Researcher: The target is a YlbF family regulator from a Clostridiales bacterium: MPEEKTTETAILQMAGSLGRLIREDERYAKLTAAQNAYREDEELNRLIAEYNAQQTALSAAYAEKDRDNDAIRSIDARINTLYMEITENENYKNYVEAKELFDALISEVNDEIMFNITGEYPHHCGGECSGCSGCG

The starting binder is a nanobody: QVKLQESGGGLVQPGESLTLSCAVSVRLDSLNSVGWYRQAPGKQREMVASILLEILTRYLDSVKGRFTVSRDNTKNTVKLQMNSLKPEDTAIYYCNARLSRRGGSYDYWGQGTQVTVSS

Predicted starting complex, target first:
């Protein structure tokens, strides 16, 4: 029977149709654009590279037997400055926002699928999230 | 939904090292952050090390230079290298993941693994 073989095929075809709808959603386009802008921002990438290098330098400075406390304080201060510059960079902020919106869409899609399978929306418990009054 | 399983805890002497590992049931690049918290008896849970958006690492001041957090996207694991351990590092160490959902960000926790540094 074509319908018996097409049940699995129908599930995969609906999944493919869903994927194409998500690909056309403004939130995916915004995420893709933000990822490209993030990746192509040479100043931001320089800051992130220095941030990681300074974290490595801090670890090395703490590992020295004869510690240079002035160097450690200077490296730590630079790390804090870099963190502020990175997190205030417009392309970084746009990427964070776009990712949050897209991830929320994907989570909502998954919840809707689970509701139609089980009859209940999944509960999402976390820290002090306003959308969760408790676990369970 | 997100499952986290810690391993690698144990009893060590001051100055020794341990490596903690956390197996994560979802792709690490789908997380806002992933990392490690700890809780000593009678104290509040505190952040030890975190990886934000796979880009930035942050550390508790008292562990800077001694602890290193890392990730392996192929194995879907997050590790905490703990060097030069001190008695004050004694705690239950929890893996944490934060994920965006409608209504906000949500934290997921592992069961924890005990680290004891003898005094």
């Amino acid at each position: 029977m074509p319908e018996e073989k097409t049940t699995e095929t129908a599930i995969l075809q609906m999944a493919g149709s869903l994927g194409r709808l998500i690909r056309e959603d403004e939130r995916y386009a915004k995420l893709t654009a933000a990822q490209n802008a993030y990746r192509e921002d040479e100043e931001l990438n320089r800051l992130i590279a220095e941030y990681n290098a300074q974290q490595t330098a801090l670890s090395a400075a703490y590992a020295e037997k004869d510690r240079d406390n002035d160097a450690i304080r200077s490296i730590d201060a630079r790390i804090n400055t870099l963190y502020m510059e990175i997190t205030e960079n417009e392309n970084y902020k746009n990427y964070v926002e776009a990712k949050e919106l897209f991830d929320a869409l994907i989570s909502e899609v998954n919840d809707e699928i689970m509701f139609n399978i089980t009859g209940e929306y999944p509960h999402h418990c976390g820290g002090e999230c306003s959308g969760c009054s408790g676990c369970g | 939904q997100v499952k986290l399983q810690e391993s690698g805890g144990g009893l060590v002497q001051p100055g020794e090292s341990l490596t903690l590992s956390c197996a994560v049931s979802v792709r690490l690049d789908s997380l806002n952050s992933v990392g490690w918290y700890r809780q000593a008896p009678g104290k509040q849970r505190e952040m030890v090390a975190s990886i934000l958006l796979e880009i930035l690492t942050r550390y508790l001041d008292s562990v800077k230079g001694r602890f290193t957090v890392s990730r392996d996207n192929t194995k879907n694991t997050v590790k905490l290298q703990m060097n030069s351990l001190k008695p004050e590092d004694t705690a239950i160490y929890y893996c944490n993941a934060r994920l965006s959902r409608r209504g906000g960000s949500y934290d997921y926790w592992g069961q924890g693994t005990q680290v004891t540094v003898s005094s």

With residues numbered sequentially along each chain, rather than by an antibody scheme, how does it sit?

Modeller: Mostly against helices. CDR2 lays Leu52, Leu53, Ile55 and Leu56 on a largely hydrophobic surface that includes target Tyr38, Tyr51, Tyr83 and Val96. CDR3 reaches the target's more polar Ser107, Glu108 and His124, while CDR1 meets target Lys99. All structures and outcomes here are computed predictions, not measurements.

Researcher: Take L31V with G103M. Leu31 in CDR1 grazes target Lys99, and Gly103 in CDR3 has no steady contact. Is the pair harmful or helpful?

Modeller: Neither, apparently: predicted binding is about the same, so the start remains the working design. Val31 still grazes Lys99 and Met103 finds no lasting partner, although binder Tyr108 gains a hydrogen bond to target His124. Both edited side chains seem peripheral.

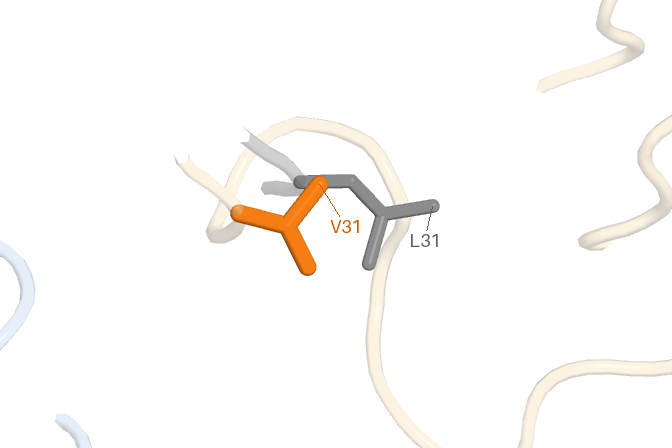
L31V, with the old side chain gray and the new one orange; target residues, blue in other close-ups, are too distant to be drawn. The close-ups each come from a single predicted structure, whose polar contacts are dashed; some don't hold up in repeat predictions, and the text doesn't count them.

Researcher: Tyr59 in CDR2 rests against target Gln55, and Tyr106 in CDR3 against target Gly126. Describe how a design with Y59W and Y106L compares with the working design.

Modeller: It is predicted to bind more weakly. Its placement is too uncertain for contacts to explain why, and neither edit is kept.

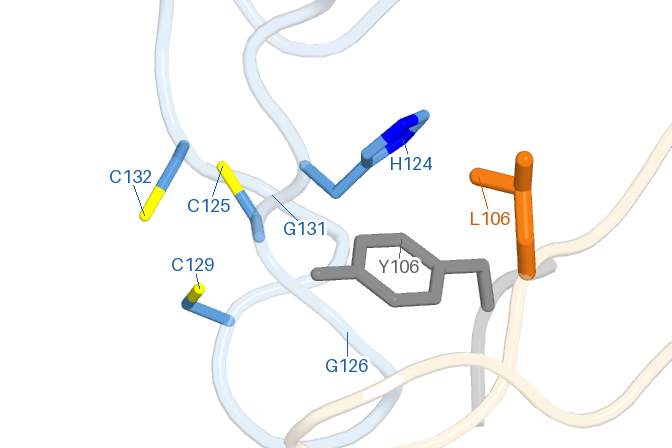
Y106L, with target residues including His124, Cys125 and Gly126.

Researcher: At those same tyrosines, do Y59I and Y106F give the target a stronger partner?

Modeller: No, a roughly equivalent one in the prediction, so the tyrosines stay. Ile59 lets go of target Gln55, Phe106 leans on target His124, and binder Arg102 gains a salt bridge to target Asp111. These and other rearrangements may offset one another.

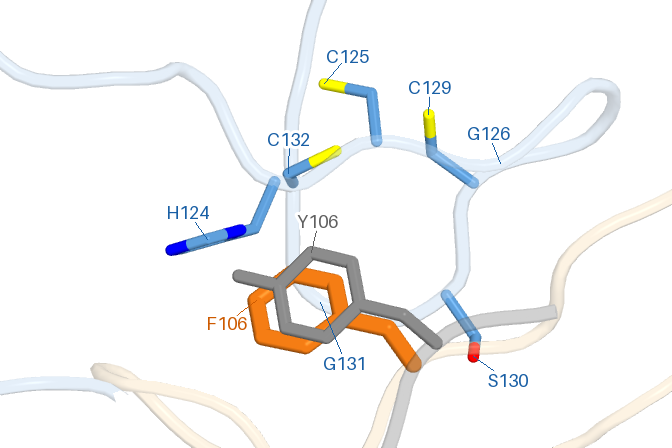
Y106F, with target residues including His124, Gly126 and Cys132.

Researcher: Neither Gly103 nor Gly104 in CDR3 touches the target consistently. If G103S and G104L were the only differences, would binding remain the same?

Modeller: No, it would be expected to fall sharply, and no reliable pose emerges. Glycine allows turns that other residues resist. Since position 103 accepts methionine in an earlier design, I suspect the loss of Gly104, but that edit isn't isolated.

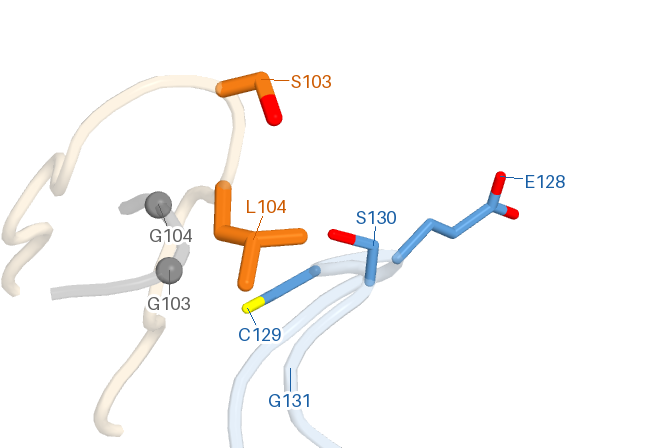
G103S and G104L laid onto the working design's pose, with target Glu128, Cys129, Ser130 and Gly131.

Researcher: In CDR3, Arg101 hydrogen-bonds to target Ser107 and His124, and Arg102 forms a salt bridge with target Glu108. What is the net effect of R101N with R102S?

Modeller: A net loss in predicted binding. Asn101 still touches Ser107 and His124, and Ser102 hydrogen-bonds to target Ser107, Asp111 and His124. The salt bridge is gone, though, and neutral groups may suit this acidic stretch less well.

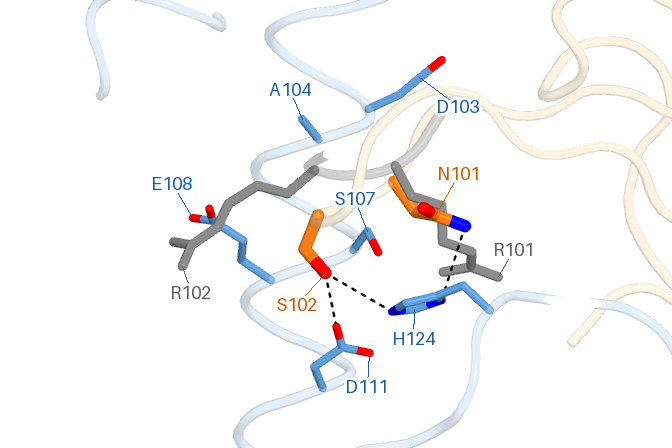
R101N and R102S, with target residues including Ser107, Glu108, Asp111 and His124.

Researcher: R102G alone removes the side chain paired with target Glu108. Harmful or helpful?

Modeller: Harmful, the prediction suggests, and it leaves the pose unresolved. The lost charge pair, a floppier loop or both could be responsible.

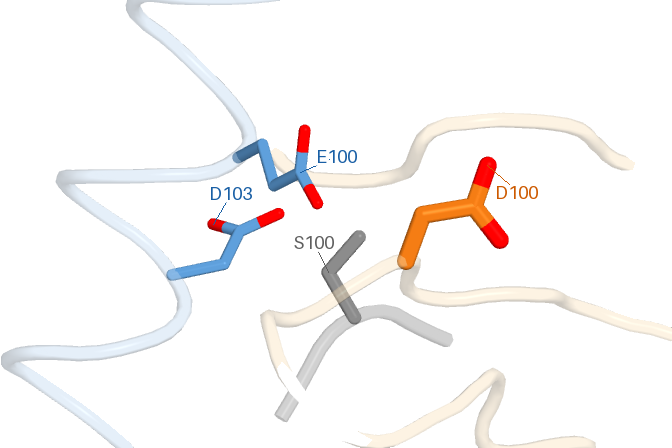
S100D, with target Glu100 and Asp103.

Researcher: That leaves L52Y with S100D, which comes just before R102G in the series. Leu52 in CDR2 lies against target Tyr83, and Ser100 in CDR3 against target Glu100. How does that design compare?

Modeller: It is predicted to bind far more weakly than the working design, with no dependable placement. Aspartate might be repelled by Glu100, or tyrosine might crowd Tyr83; the pair cannot separate those possibilities. Like R102G, it is set aside.

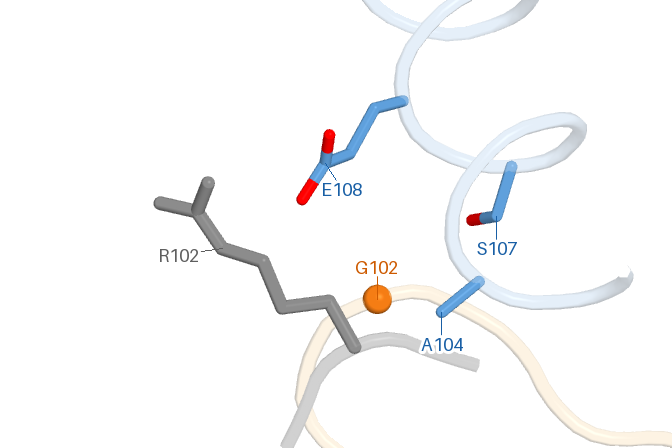
R102G, with target Ala104, Ser107 and Glu108.

Researcher: R101G with R102G strips away both side chains facing target Ser107, Glu108 and His124. Does that make a stronger partner?

Modeller: No, a weaker one as modelled. There is no trustworthy pose to inspect, but the result fits the idea that these arginines help hold CDR3 in place.

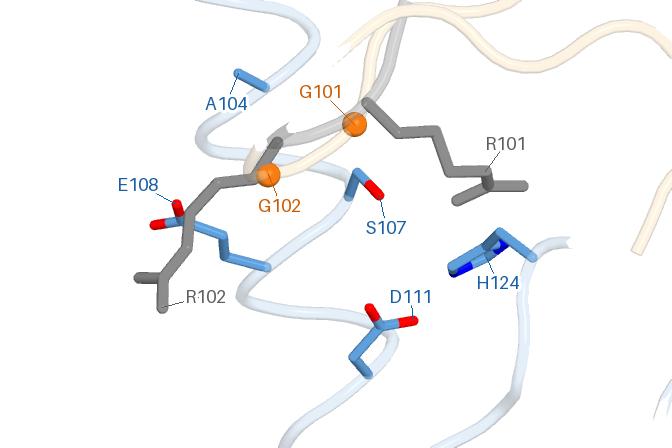
R101G and R102G, with target residues including Ser107, Glu108 and His124.

Researcher: Arg58 in CDR2 contacts target Tyr83, and binder Tyr106 contacts target Gly126. With only R58T and Y106L changed, would binding remain the same?

Modeller: No, computed binding decreases, and the nanobody shifts. Thr58 still meets Tyr83, but Leu106 only brushes target Cys132. A new salt bridge from binder Arg101 to target Asp111 apparently doesn't compensate. Both designs containing Y106L fare worse, though each carries another edit.

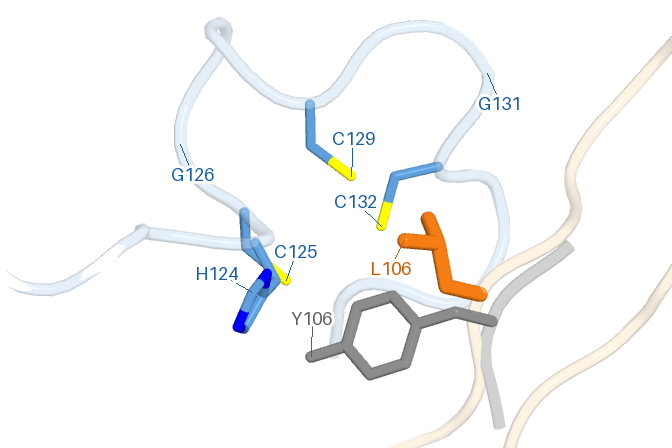
Y106L, with target residues including His124, Gly126 and Cys132.

Researcher: What is the net effect of L31I alone, where the binder's leucine just reaches target Lys99?

Modeller: Essentially none on predicted binding, and the working design is unchanged. Ile31 makes the same glancing contact, which may be why the swap matters little. Small contact gains elsewhere bring no clear benefit.

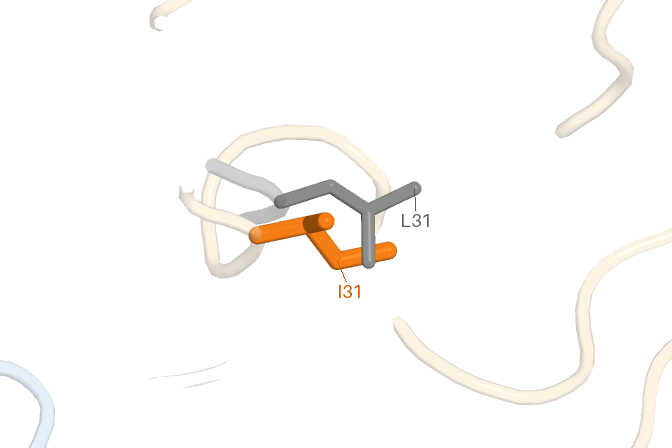
L31I, with no target residue near enough to be drawn.

Researcher: Its CDR1 neighbour Ser30 lightly touches target Lys99 and Asp103. Is S30R harmful or helpful?

Modeller: Helpful, apparently: predicted binding improves, and S30R joins the working design. Arg30 reaches target Ile106. Binder Ser100 gains a backbone hydrogen bond to target Ser107, while binder Arg101 trades its bond to Ser107 for a salt bridge with target Asp111. The longer side chain plausibly covers surface that serine cannot, and the CDR3 adjustment may contribute.

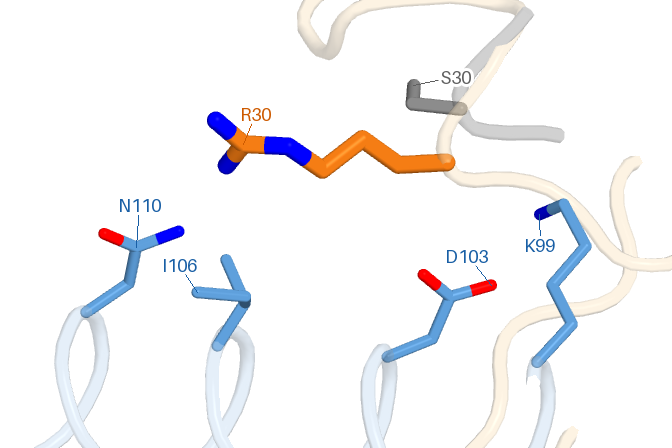
S30R, with target Lys99, Asp103, Ile106 and Asn110.

Researcher: Asp29 in CDR1 has a backbone hydrogen bond to target Lys99, and binder Tyr106 now rests on target His124 and Cys125. Describe binding with D29N and Y106P.

Modeller: It is predicted to be far weaker than for the working design, with no settled pose. Proline removes the aromatic ring and restricts the backbone, so it may distort CDR3, but D29N could share the blame.

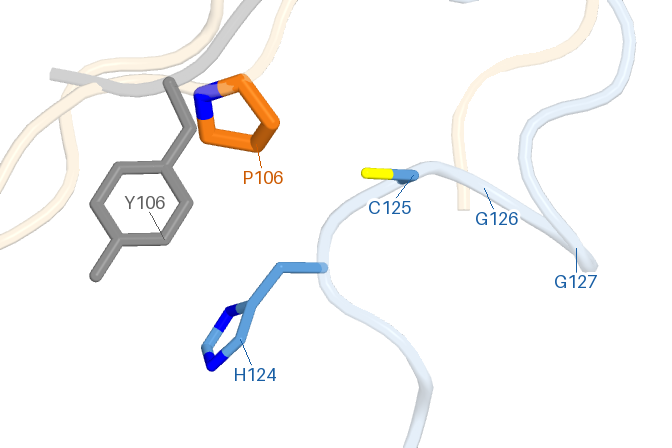
Y106P, with target His124, Cys125, Gly126 and Gly127.

Researcher: R102F with Y106N replaces that same tyrosine and the arginine lying against target Glu108. Does the target get a stronger partner?

Modeller: No, a much weaker one is predicted, and its contacts can't be assigned reliably. Phenylalanine cannot pair with an acid, and asparagine offers the target's loop less surface; either could matter.

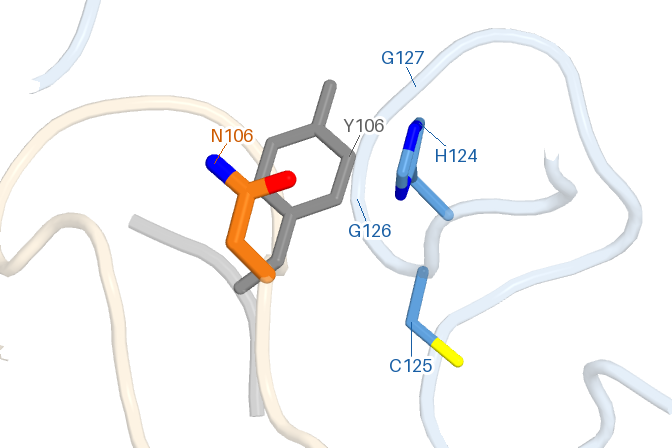
Y106N laid onto the working design's pose, with target His124, Cys125, Gly126 and Gly127.

Researcher: Binder Leu52 touches target Tyr83. Binder Ser100 sits against target Glu100, Asp103 and Ala104, with its backbone bond to Ser107. If L52E and S100A were the only differences, would binding stay the same?

Modeller: No, it would be expected to increase, and both edits are carried forward. The pose shifts, and Glu52 hydrogen-bonds to Tyr83. Ala100 keeps the backbone bond and still touches both acids. A carboxylate suits a tyrosine hydroxyl, and the bond at 100 needs no serine side chain, but neither edit can be credited alone.

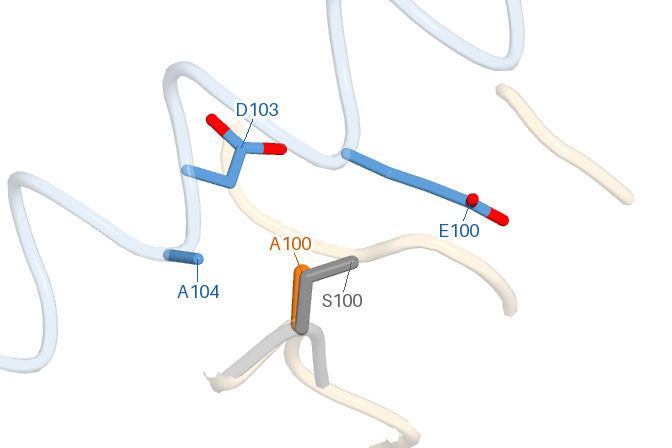
S100A, with target Glu100, Asp103 and Ala104.

Researcher: Binder Asp29 still bonds to target Lys99, and binder Tyr59 rests on target Gln55. What is the net effect of D29N with Y59E?

Modeller: A net loss in modelled binding, so neither is kept. Asn29 preserves the backbone bond, but Glu59 hardly reaches Gln55, and binder Ile55 loses target Tyr92 and Tyr95. Looser CDR2 packing is a plausible cause.

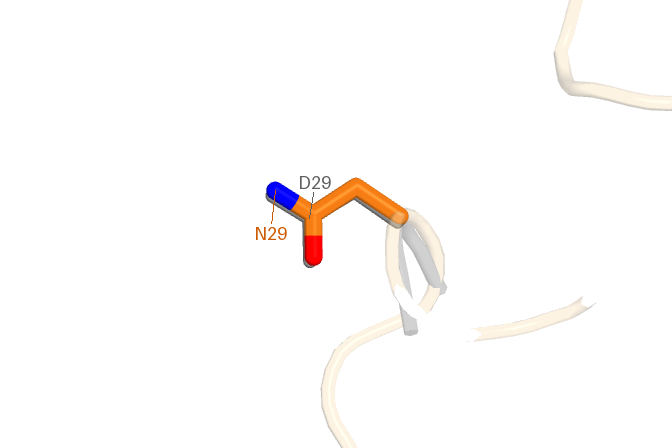
D29N, with no target residue near enough to be drawn.

Researcher: Leu53 in CDR2 lies against target Val96 and Lys99, and binder Tyr106 against target His124. Is L53F with Y106V harmful or helpful?

Modeller: Helpful, according to the prediction, and both enter the working design. Phe53 keeps leucine's contacts and adds target Glu100, Val106 still meets His124, and binder Thr57 gains a hydrogen bond to target Gln55. The broader ring may cover the helix better, though its contribution isn't separated from valine's.

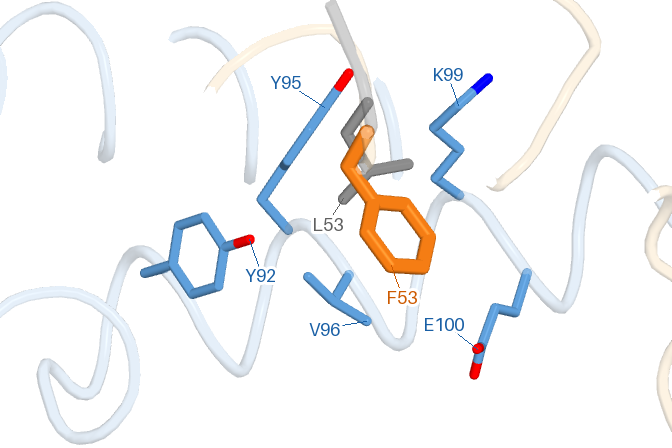
L53F, with target Tyr92, Tyr95, Val96, Lys99 and Glu100.

Researcher: Binder Ala100 contacts target Glu100, Asp103 and Ser107, while binder Arg102 pairs with target Glu108. Describe how A100R with R102G compares.

Modeller: It is predicted to bind about as well as the working design, which stays. Gly102 has no steady contact, but Arg100 forms a salt bridge with Glu100, and CDR1 gains contacts with target Lys99, Phe102 and Asp103. Since R102G alone hurts the starting design, these gains may be compensating for it.

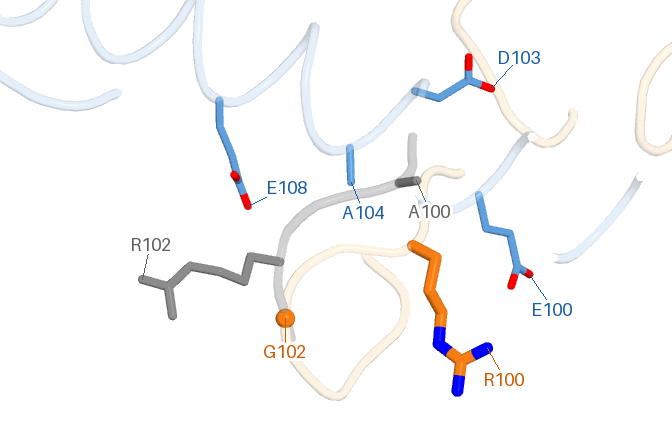
A100R and R102G, with target Glu100, Asp103, Ala104 and Glu108.

Researcher: Which design is best overall?

Modeller: The one carrying S30R, L52E, L53F, S100A and Y106V: QVKLQESGGGLVQPGESLTLSCAVSVRLDRLNSVGWYRQAPGKQREMVASIEFEILTRYLDSVKGRFTVSRDNTKNTVKLQMNSLKPEDTAIYYCNARLARRGGSVDYWGQGTQVTVSS

It is predicted to bind far better than the start, with a confidently modelled interface.

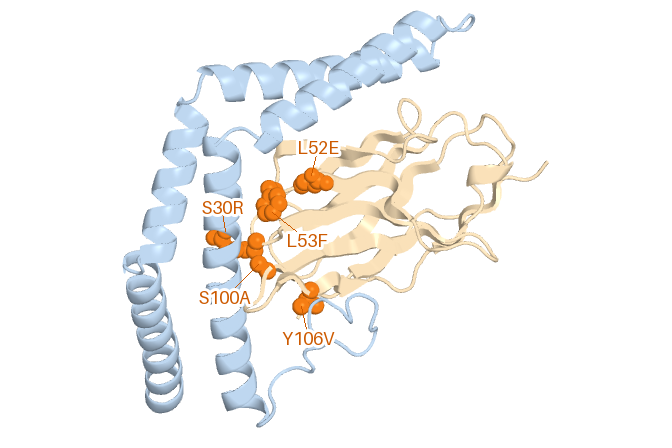
The final complex, with the target pale blue, the binder pale orange and side chains that differ from the start as orange spheres.

Researcher: What does this target want from a binder?

Modeller: The predictions favor a hydrophobic CDR2 centre, with Phe53, Ile55 and Leu56 covering the target's tyrosine-rich helices. Polar partners surround it: binder Glu52 bonds to target Tyr83, binder Thr57 to target Tyr51 and Gln55, and framework Lys64 to target Asp76.

In CDR1 they favor arginine at 30, although its final contacts don't explain why: it ends up near the like charge of target Lys99. In CDR3 they favor positive side chains facing acids, with Arg101 at target Asp111 and Arg102 at target Glu108. Alanine fits at binder position 100, where arginine may offer an alternative salt bridge, and valine or an aromatic ring at 106 can meet target His124.

They discourage removing the CDR3 arginines without compensation. On the less certain evidence of paired edits, they also discourage replacing binder Gly104, or placing tyrosine at 52, tryptophan or glutamate at 59, aspartate at 100, or leucine, proline or asparagine at 106.